Mutating a minibinder against a DUF7792 domain protein

The target is a DUF7792 domain-containing protein from the Pentapetalae, a group of flowering plants, and the sequence may cover just one domain.

Target sequence: MGEVEEKTIQDELTVTIQLADRVIKSAEEAESSKAECSEIARQVERLSKMLRSAARLATSTQWLYERPVRRIAADVTKNLDRALTLVRKCKHSGVLRQVFSITTAADFRKVLALLESSIGDLKWLVTIVDPDDINLTLLP

The site is mostly helical, with hydrophobic and charged side chains exposed together. The binder is an 83-residue minibinder that meets it with three helices.

Starting binder: SELDELLEFYRRHKENPKVRAFMRDMFKEDLDYAKKLRKSGLSEEEARREMDRFQDELYRRYYEKMLALEEEVEAEEGEEGGE

The predicted pose of the binder on its target:
Amino acid sequence: MGEVEEKTIQDELTVTIQLADRVIKSAEEAESSKAECSEIARQVERLSKMLRSAARLATSTQWLYERPVRRIAADVTKNLDRALTLVRKCKHSGVLRQVFSITTAADFRKVLALLESSIGDLKWLVTIVDPDDINLTLLP
Amino acid sequence: SELDELLEFYRRHKENPKVRAFMRDMFKEDLDYAKKLRKSGLSEEEARREMDRFQDELYRRYYEKMLALEEEVEAEEGEEGGE
């Protein structure tokens, strides 16, 4: 039953925003790669702001842009999961950090690129949808 | 889905002005139809069903156009890279 299993777009975005908060909190608890984890937290905070903007847009239009918003949010969630996995590895300190720092740097660059791509997707969606046109969209 | 492929196409070629215009045209059609539905007097349920139907057809149509456009764009980018 599709309609029973289907979350509202607002509920889905709330879950994604909560995941972003978990990434930020985990990045703040890093004991290694602190500068890299701090940069991830900064980008995730930007992304969270964009997600909140998208949630307001989806609420005002309801079903109008639900499909593109939902699709982009799914990618954002996937990228946030990767970010969370990476920053959680930073809770280790000492020898592992020193031995694997080169590999960790490449992993951080990849995750940061994915987060920037997600921010770009959300900006593109918001830019194409004229807020003035959307203000005319509320259903009768 | 066709929307998934269209978004991946955009991501691969996001600096290409033809691709940016292509995606903008698609979403403009999306927006224009939604504005018509808002004025139609349909119930929310009816409008949602009709919007879903329209979007299925829109994304399928643009997916077919994307295949031809991608061939053109890749030829252009390959020619530039071959210099």
């Amino acid at each position: 039953m599709g309609e029973v299993e289907e979350k509202t777009i607002q509920d889905e975005l709330t879950v994604t925003i909560q995941l972003a908060d978990r990434v930020i909190k985990s990045a703040e608890e890093a004991e290694s790669s602190k500068a890299e984890c701090s940069e991830i937290a900064r980008q995730v905070e930007r992304l969270s702001k964009m997600l909140r903007s998208a949630a307001r847009l989806a609420t005002s239009t309801q079903w109008l842009y639900e499909r593109p918003v939902r699709r982009i949010a799914a990618d954002v969630t996937k990228n946030l999961d990767r970010a969370l996995t990476l920053v959680r590895k930073c809770k280790h300190s000492g020898v592992l950090r020193q031995v694997f720092s080169i590999t960790t740097a490449a992993d951080f660059r990849k995750v940061l690129a994915l987060l920037e791509s997600s921010i770009g997707d959300l900006k593109w969606l918001v830019t194409i949808v004229d807020p003035d046109d959307i203000n005319l969209t509320l259903l009768p | 889905s066709e929307l998934d492929e269209l978004l991946e196409f955009y991501r691969r070629h996001k600096e290409n002005p033809k691709v940016r215009a292509f995606m903008r045209d698609m979403f403009k059609e999306d927006l224009d139809y939604a504005k018509k539905l808002r004025k139609s007097g349909l119930s929310e349920e009816e409008a949602r069903r009709e919007m879903d139907r329209f979007q299925d057809e829109l994304y399928r149509r643009y997916y077919e156009k994307m295949l031809a456009l991608e061939e053109e764009v890749e030829a252009e980018e390959g020619e530039e890279g071959g210099e």

Every structure and outcome here is a computed prediction, with no experiment behind it. Each variant makes one mutation in the running best, initially the starting binder, and is compared with it.

1. What does R to H at position 48 do? This helix 3 arginine lies against the target's W63 and forms a salt bridge with its E66. Predicted binding is about the same, and the mutation is not kept. Histidine only grazes the target's L64 and E66, and the binder's Y59 loses contact with target R67, so these starting contacts seem to contribute little.

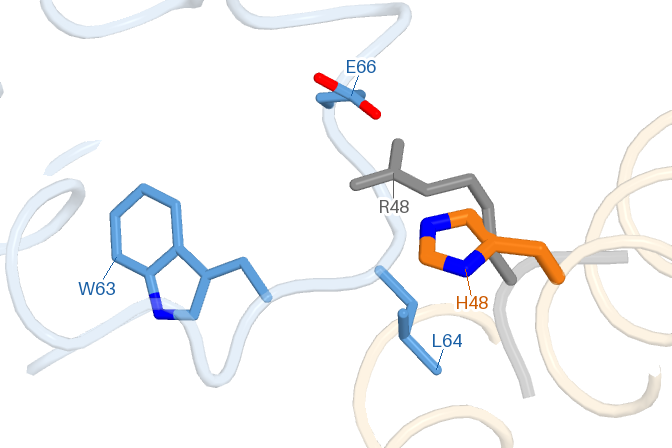
R to H at position 48 beside target W63, L64 and E66, with the old side chain gray, the new one orange and target residues blue. The close-ups each come from a single predicted structure, whose polar contacts are dashed; a bond that most other predictions lack is treated as absent in the text.

2. How about E to A at position 71, where the binder's helix 3 glutamate makes no lasting contact with the target? The variant ranks about level, and the running best stands. Alanine makes no contact either, and since both residues suit a helix, the swap probably disturbs little.

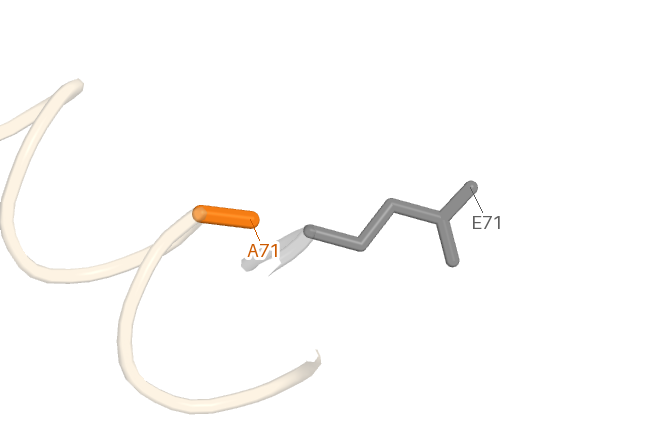
E to A at position 71 of the binder, with no target residue near enough to draw.

3. In helix 3, the binder's Q55 rests against the target's R67. What follows from Q to R at position 55? Predicted affinity falls, and the mutation is dropped. The variant cannot be placed reliably on the target, so its contacts are unknown. Repulsion between the new arginine and target R67 is a plausible cause.

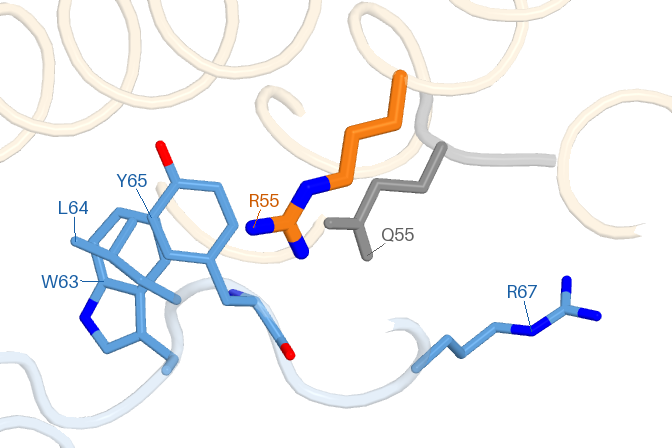
Q to R at position 55, with target W63, L64, Y65 and R67.

4. One turn along, the binder's Y59 also leans on the target's R67. How does Y to R at position 59 fare? It ranks lower and is set aside. The binding arrangement is again uncertain, but exchanging an aromatic ring for a positive charge may remove a useful surface while repelling target R67.

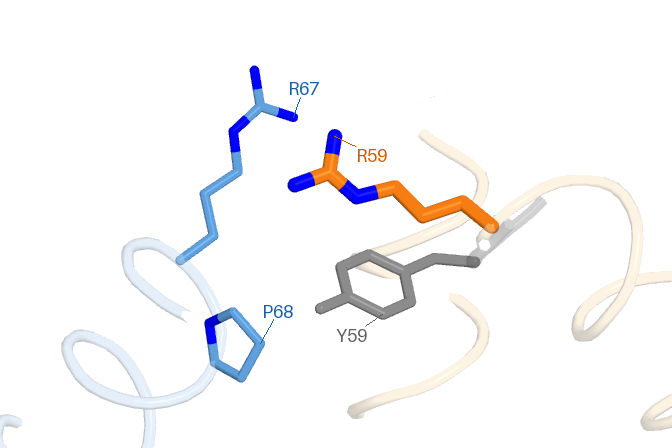
Y to R at position 59, near target R67 and P68.

5. What about R to K at position 48, replacing the arginine that meets the target's W63 and E66? There is no appreciable predicted change, so arginine stays. Lysine keeps the salt bridge to target E66 without the W63 contact, while the binder's R38 gains a hydrogen bond to the backbone of target S60. With histidine also tolerated, position 48 looks permissive.

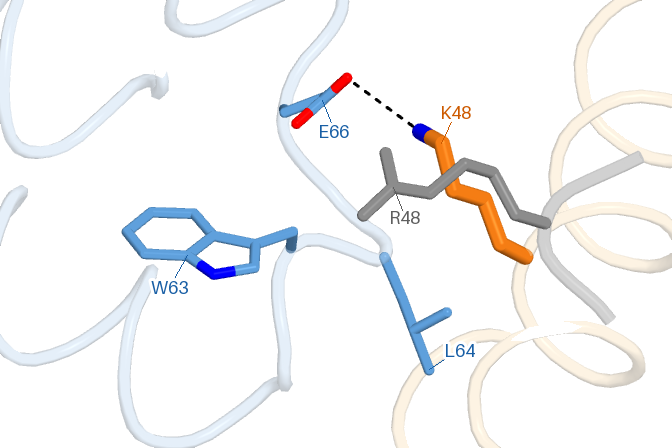
R to K at position 48, alongside target W63, L64 and E66.

6. The binder's K14 sits in a loop and has no persistent contact with the target. What comes of K to R at position 14? The result is a predicted gain, and this variant becomes the running best. Arginine settles against the target's G120 and forms a salt bridge with its D121. The charge is unchanged, so the benefit probably comes from arginine's reach and its broad, flat tip, which can lie close to a glycine.

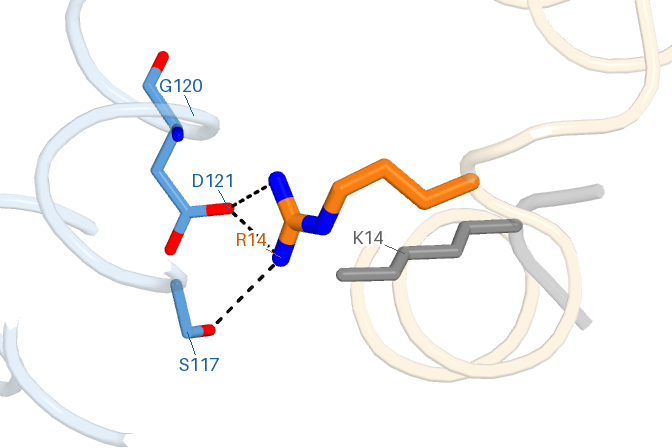
K to R at position 14, with target S117, G120 and D121.

7. In helix 1, the binder's R11 forms salt bridges with the target's D75 and D121, while sitting near the like charge of target R71. Where does R to V at position 11 lead? Predicted binding is weaker, and arginine is retained. Valine has no stable hold on the target, and the binder's D52 and Q55 lose their contacts with target R67. New salt bridges, from binder E8 to target R71 and binder K35 to target D133, apparently cannot compensate for leaving the aspartates without R11.

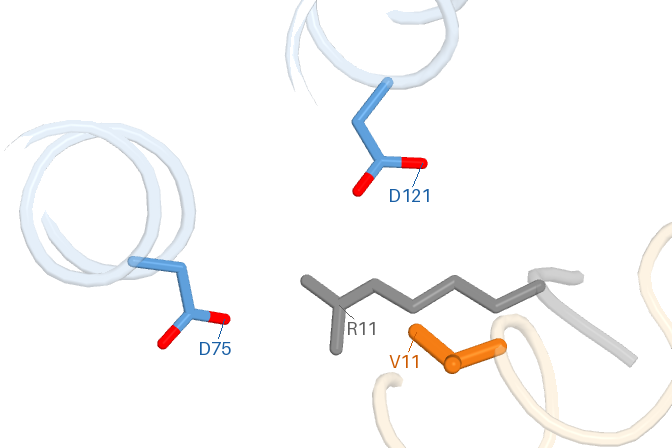
R to V at position 11, opposite target D75 and D121.

8. What happens with R to F at position 38, where the helix 2 arginine donates a hydrogen bond to the backbone of the target's S60? This brings a predicted loss and is not adopted. Phenylalanine finds no regular partner on the target. Its ring cannot donate that bond, which likely accounts for the decline.

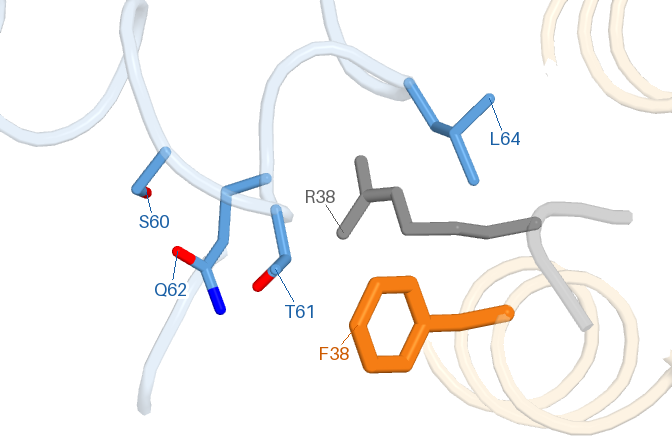
R to F at position 38, near target S60, T61, Q62 and L64.

9. In the running best, the binder's Y59 only brushes the target's R67 and P68. What should we expect from Y to G at position 59? Predicted affinity falls sharply, and the mutation is discarded. No dependable model of the complex emerges, and such light contacts hardly explain so large a loss. Since arginine also ranks lower here, the ring may help support the binder's own fold, and glycine's flexibility may further loosen helix 3.

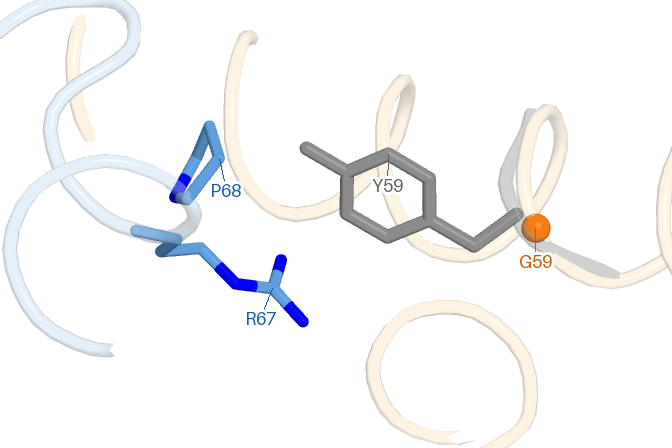
Y to G at position 59, with the variant laid onto the earlier design's pose beside target R67 and P68.

10. Early in helix 1, the binder's L3 sits against the target's P68. How does L to E at position 3 turn out? The variant ranks lower, so leucine remains. Its position on the target is too uncertain to assign contacts. Proline offers a nonpolar surface that presumably suits leucine better than a carboxylate, even with target R67 and R71 nearby.

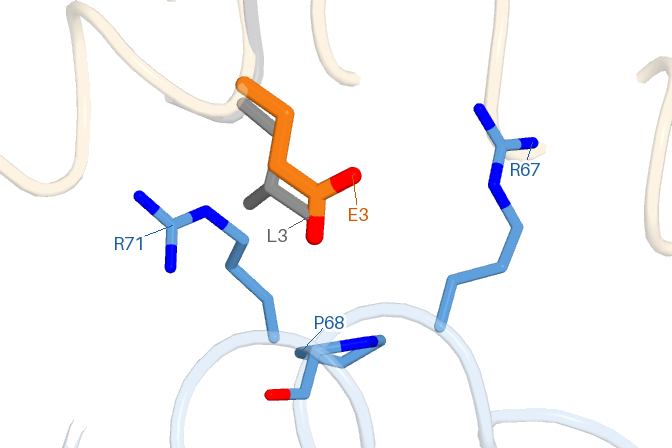
L to E at position 3, with the variant overlaid on the earlier design's pose near target R67, P68 and R71.

11. What of R to E at position 11, reversing the charge that pairs with the target's D75 and D121 and lies close to its R71? Predicted binding weakens, and the running best is unchanged. The model gives no trustworthy placement, though glutamate would be expected to repel the aspartates. Together with the valine result, this suggests that positive charge belongs here despite the neighbouring target arginine.

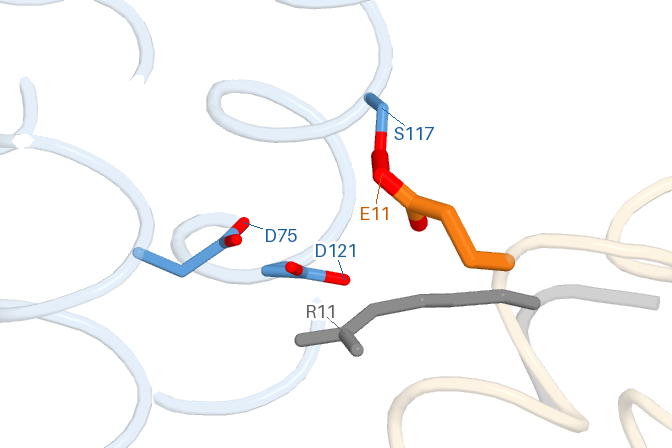
R to E at position 11, facing target D75, S117 and D121.

12. In helix 2, the binder's M23 lies against the target's W124. What is the effect of M to F at position 23? The predicted gain is large, and the variant takes over as the running best. Phenylalanine also contacts target W124. Elsewhere, binder D30 now meets target L64, while binder A34 and Q55 lose touch with target L64 and R67, respectively. A broad, rigid ring probably fits against the tryptophan better than flexible methionine does.

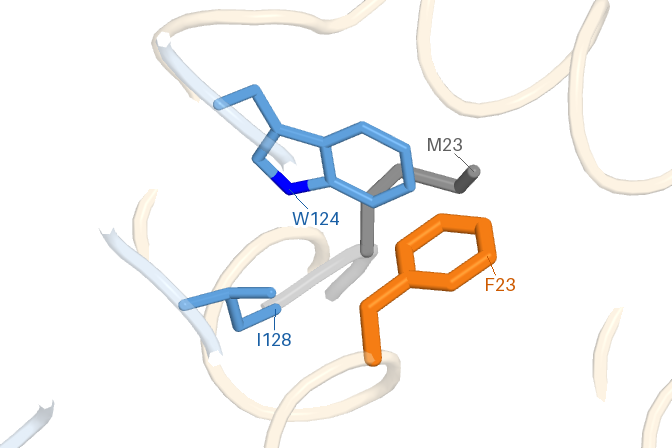
M to F at position 23, beside target W124 and I128.

13. Further along helix 2, the binder's L31 touches the target's L64. What does L to R at position 31 bring? Predicted affinity holds about steady, and the mutation is not carried forward. Arginine still touches target L64 and adds a salt bridge to target D133. Binder L7 gains contact with target W124, but binder E44 loses its hydrogen bond to target Q62, so gains and losses may cancel.

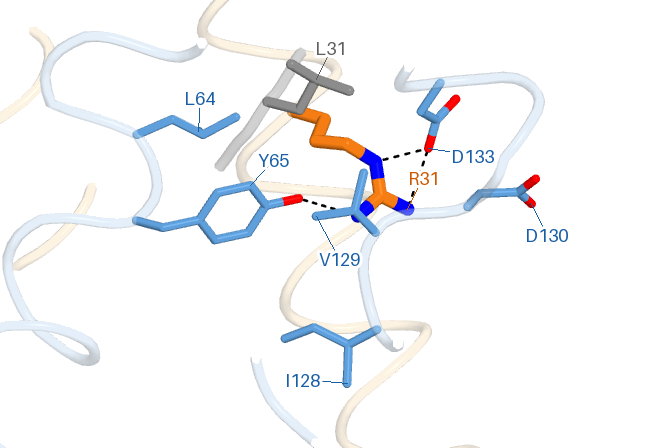
L to R at position 31, among target L64, Y65, I128, D130 and D133.

14. The binder's first residue, a serine outside the helix, has no consistent contact with the target. How does S to D at position 1 compare? It gives a predicted loss, and serine stays. Yet aspartate forms a salt bridge with target R71, binder K35 forms one with target D133, and binder L7 shifts from target I72 to W124. These contacts do not explain the decline, and they show that added salt bridges need not improve a design.

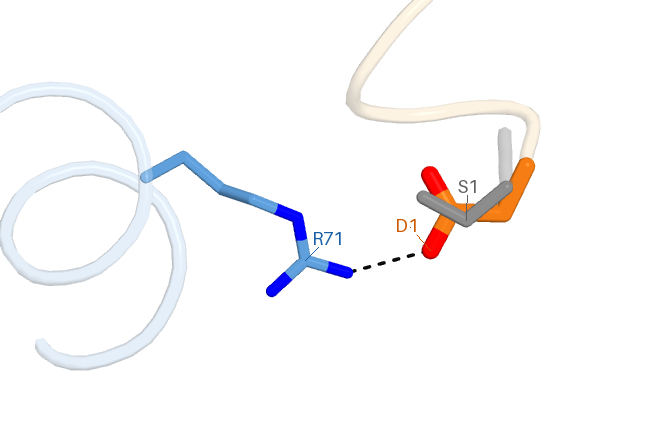
S to D at position 1, near target R71.

15. In helix 1, the binder's Y10 lies against the target's W124. What results from Y to A at position 10? Predicted binding is stronger, making this the running best. Alanine still touches target W124, and binder L7 moves there from target I72. Binder R14 gains contact with target G120, including a hydrogen bond to its backbone, while binder R48 loses its salt bridge to target E66. Removing the bulky ring may let neighbouring side chains settle closer around the tryptophan.

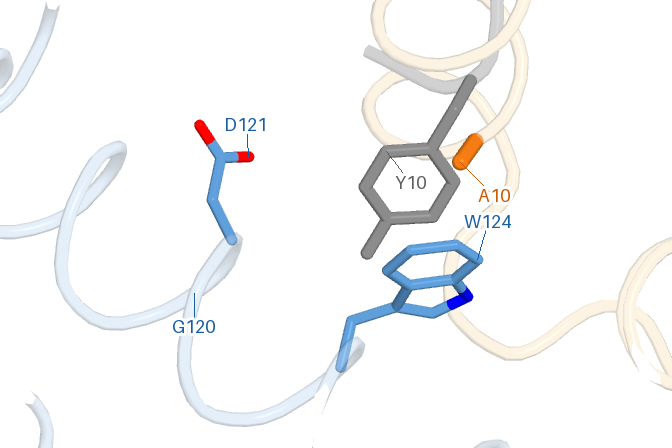
Y to A at position 10, with target G120, D121 and W124.

16. And D to N at position 30, where the helix 2 aspartate rests on the target's L64? The ranking is essentially unchanged, so aspartate is kept. Asparagine preserves the contact and adds a hydrogen bond to the backbone of target L64. Binder Q55 gains a hydrogen bond to target R67, while binder D4 loses its packing against target R71. The charge at position 30 seems to matter little.

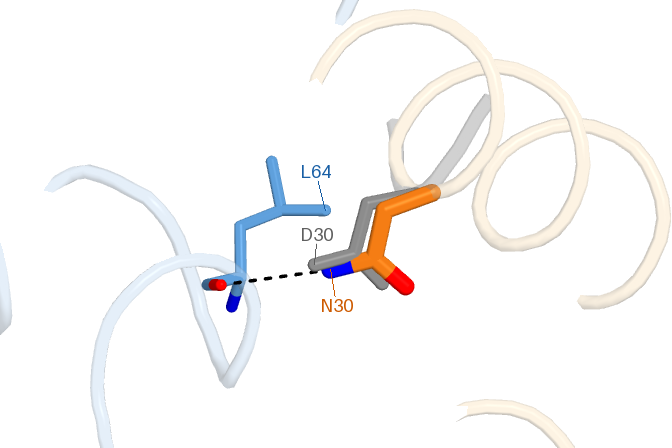
D to N at position 30, next to target L64.

17. With alanine now at position 10, the binder's L31 still touches the target's L64. How does L to R at position 31 do in this setting? Once more there is no clear predicted change, and leucine stays. Arginine leaves target L64 to form salt bridges with target D130 and D133, and binder A34 meets target W63. Exposed charge pairs compete with water, so they may be worth no more than the hydrophobic contact they replace.

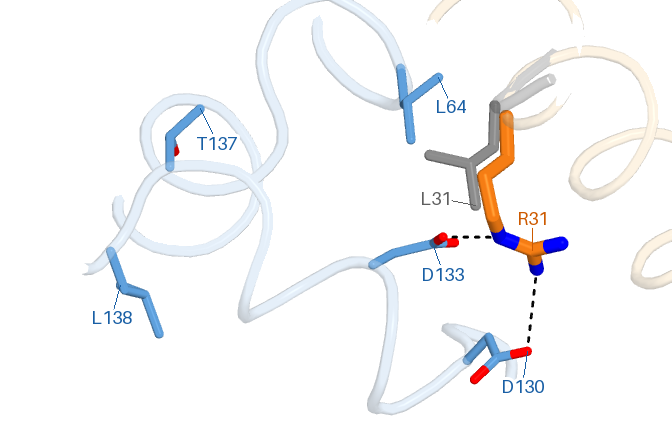
L to R at position 31, with target L64, D130, D133, T137 and L138.

18. The binder's F23 now contacts both W124 and I128 of the target. What does F to L at position 23 do? Predicted affinity falls, and phenylalanine is retained. Leucine keeps the contact with target W124 but loses I128, although binder R48 regains its salt bridge to target E66. With methionine also ranking below phenylalanine, the size and shape of the ring appear to matter beyond hydrophobicity alone.

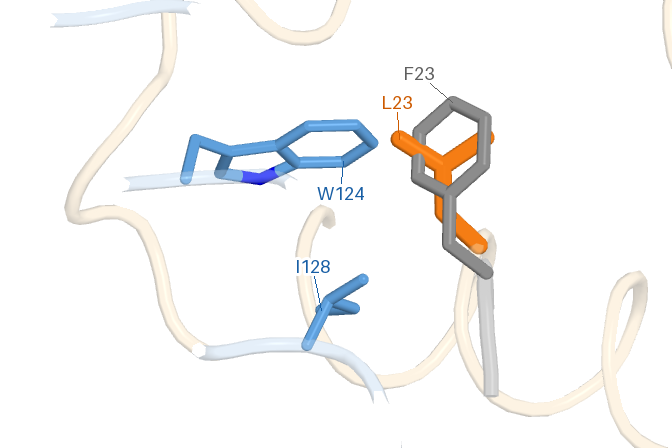
F to L at position 23, beside target W124 and I128.

The best design overall is variant 15, which combines K to R at position 14, M to F at position 23 and Y to A at position 10. It ranks far higher than the starting binder, and its interface is predicted with confidence.

Final binder: SELDELLEFARRHRENPKVRAFFRDMFKEDLDYAKKLRKSGLSEEEARREMDRFQDELYRRYYEKMLALEEEVEAEEGEEGGE

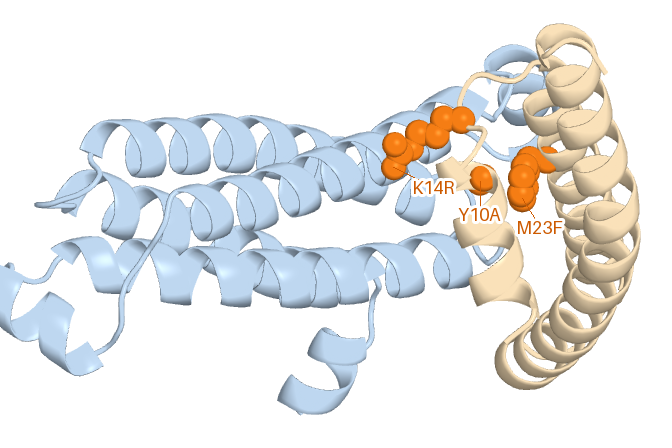
The whole final complex, with the target pale blue, the binder pale orange and the side chains that differ from the start as orange spheres.

What does this target want from a binder? The predictions favor a close fit around the target's W124 and I128, with an aromatic ring at binder position 23 and a small side chain at position 10. Binder L7 and F27 add hydrophobic contacts there, though neither is varied. Beside this patch, the predictions favor arginine at binder position 11, for target D75 and D121, and at position 14, for target G120 and D121.

Around the target's R67 and P68, they favor keeping the binder's nonpolar L3, neutral Q55 and aromatic Y59, with the unvaried D56 supplying a complementary charge. Arginine is also preferred to phenylalanine at binder position 38. Binder positions 30, 31, 48 and 71 tolerate the replacements tried without a predicted gain.

The predictions argue against arginine at binder positions 55 and 59, glycine at 59, acidic residues at 1 and 3, and giving up the positive charge at 11 or the ring at 23.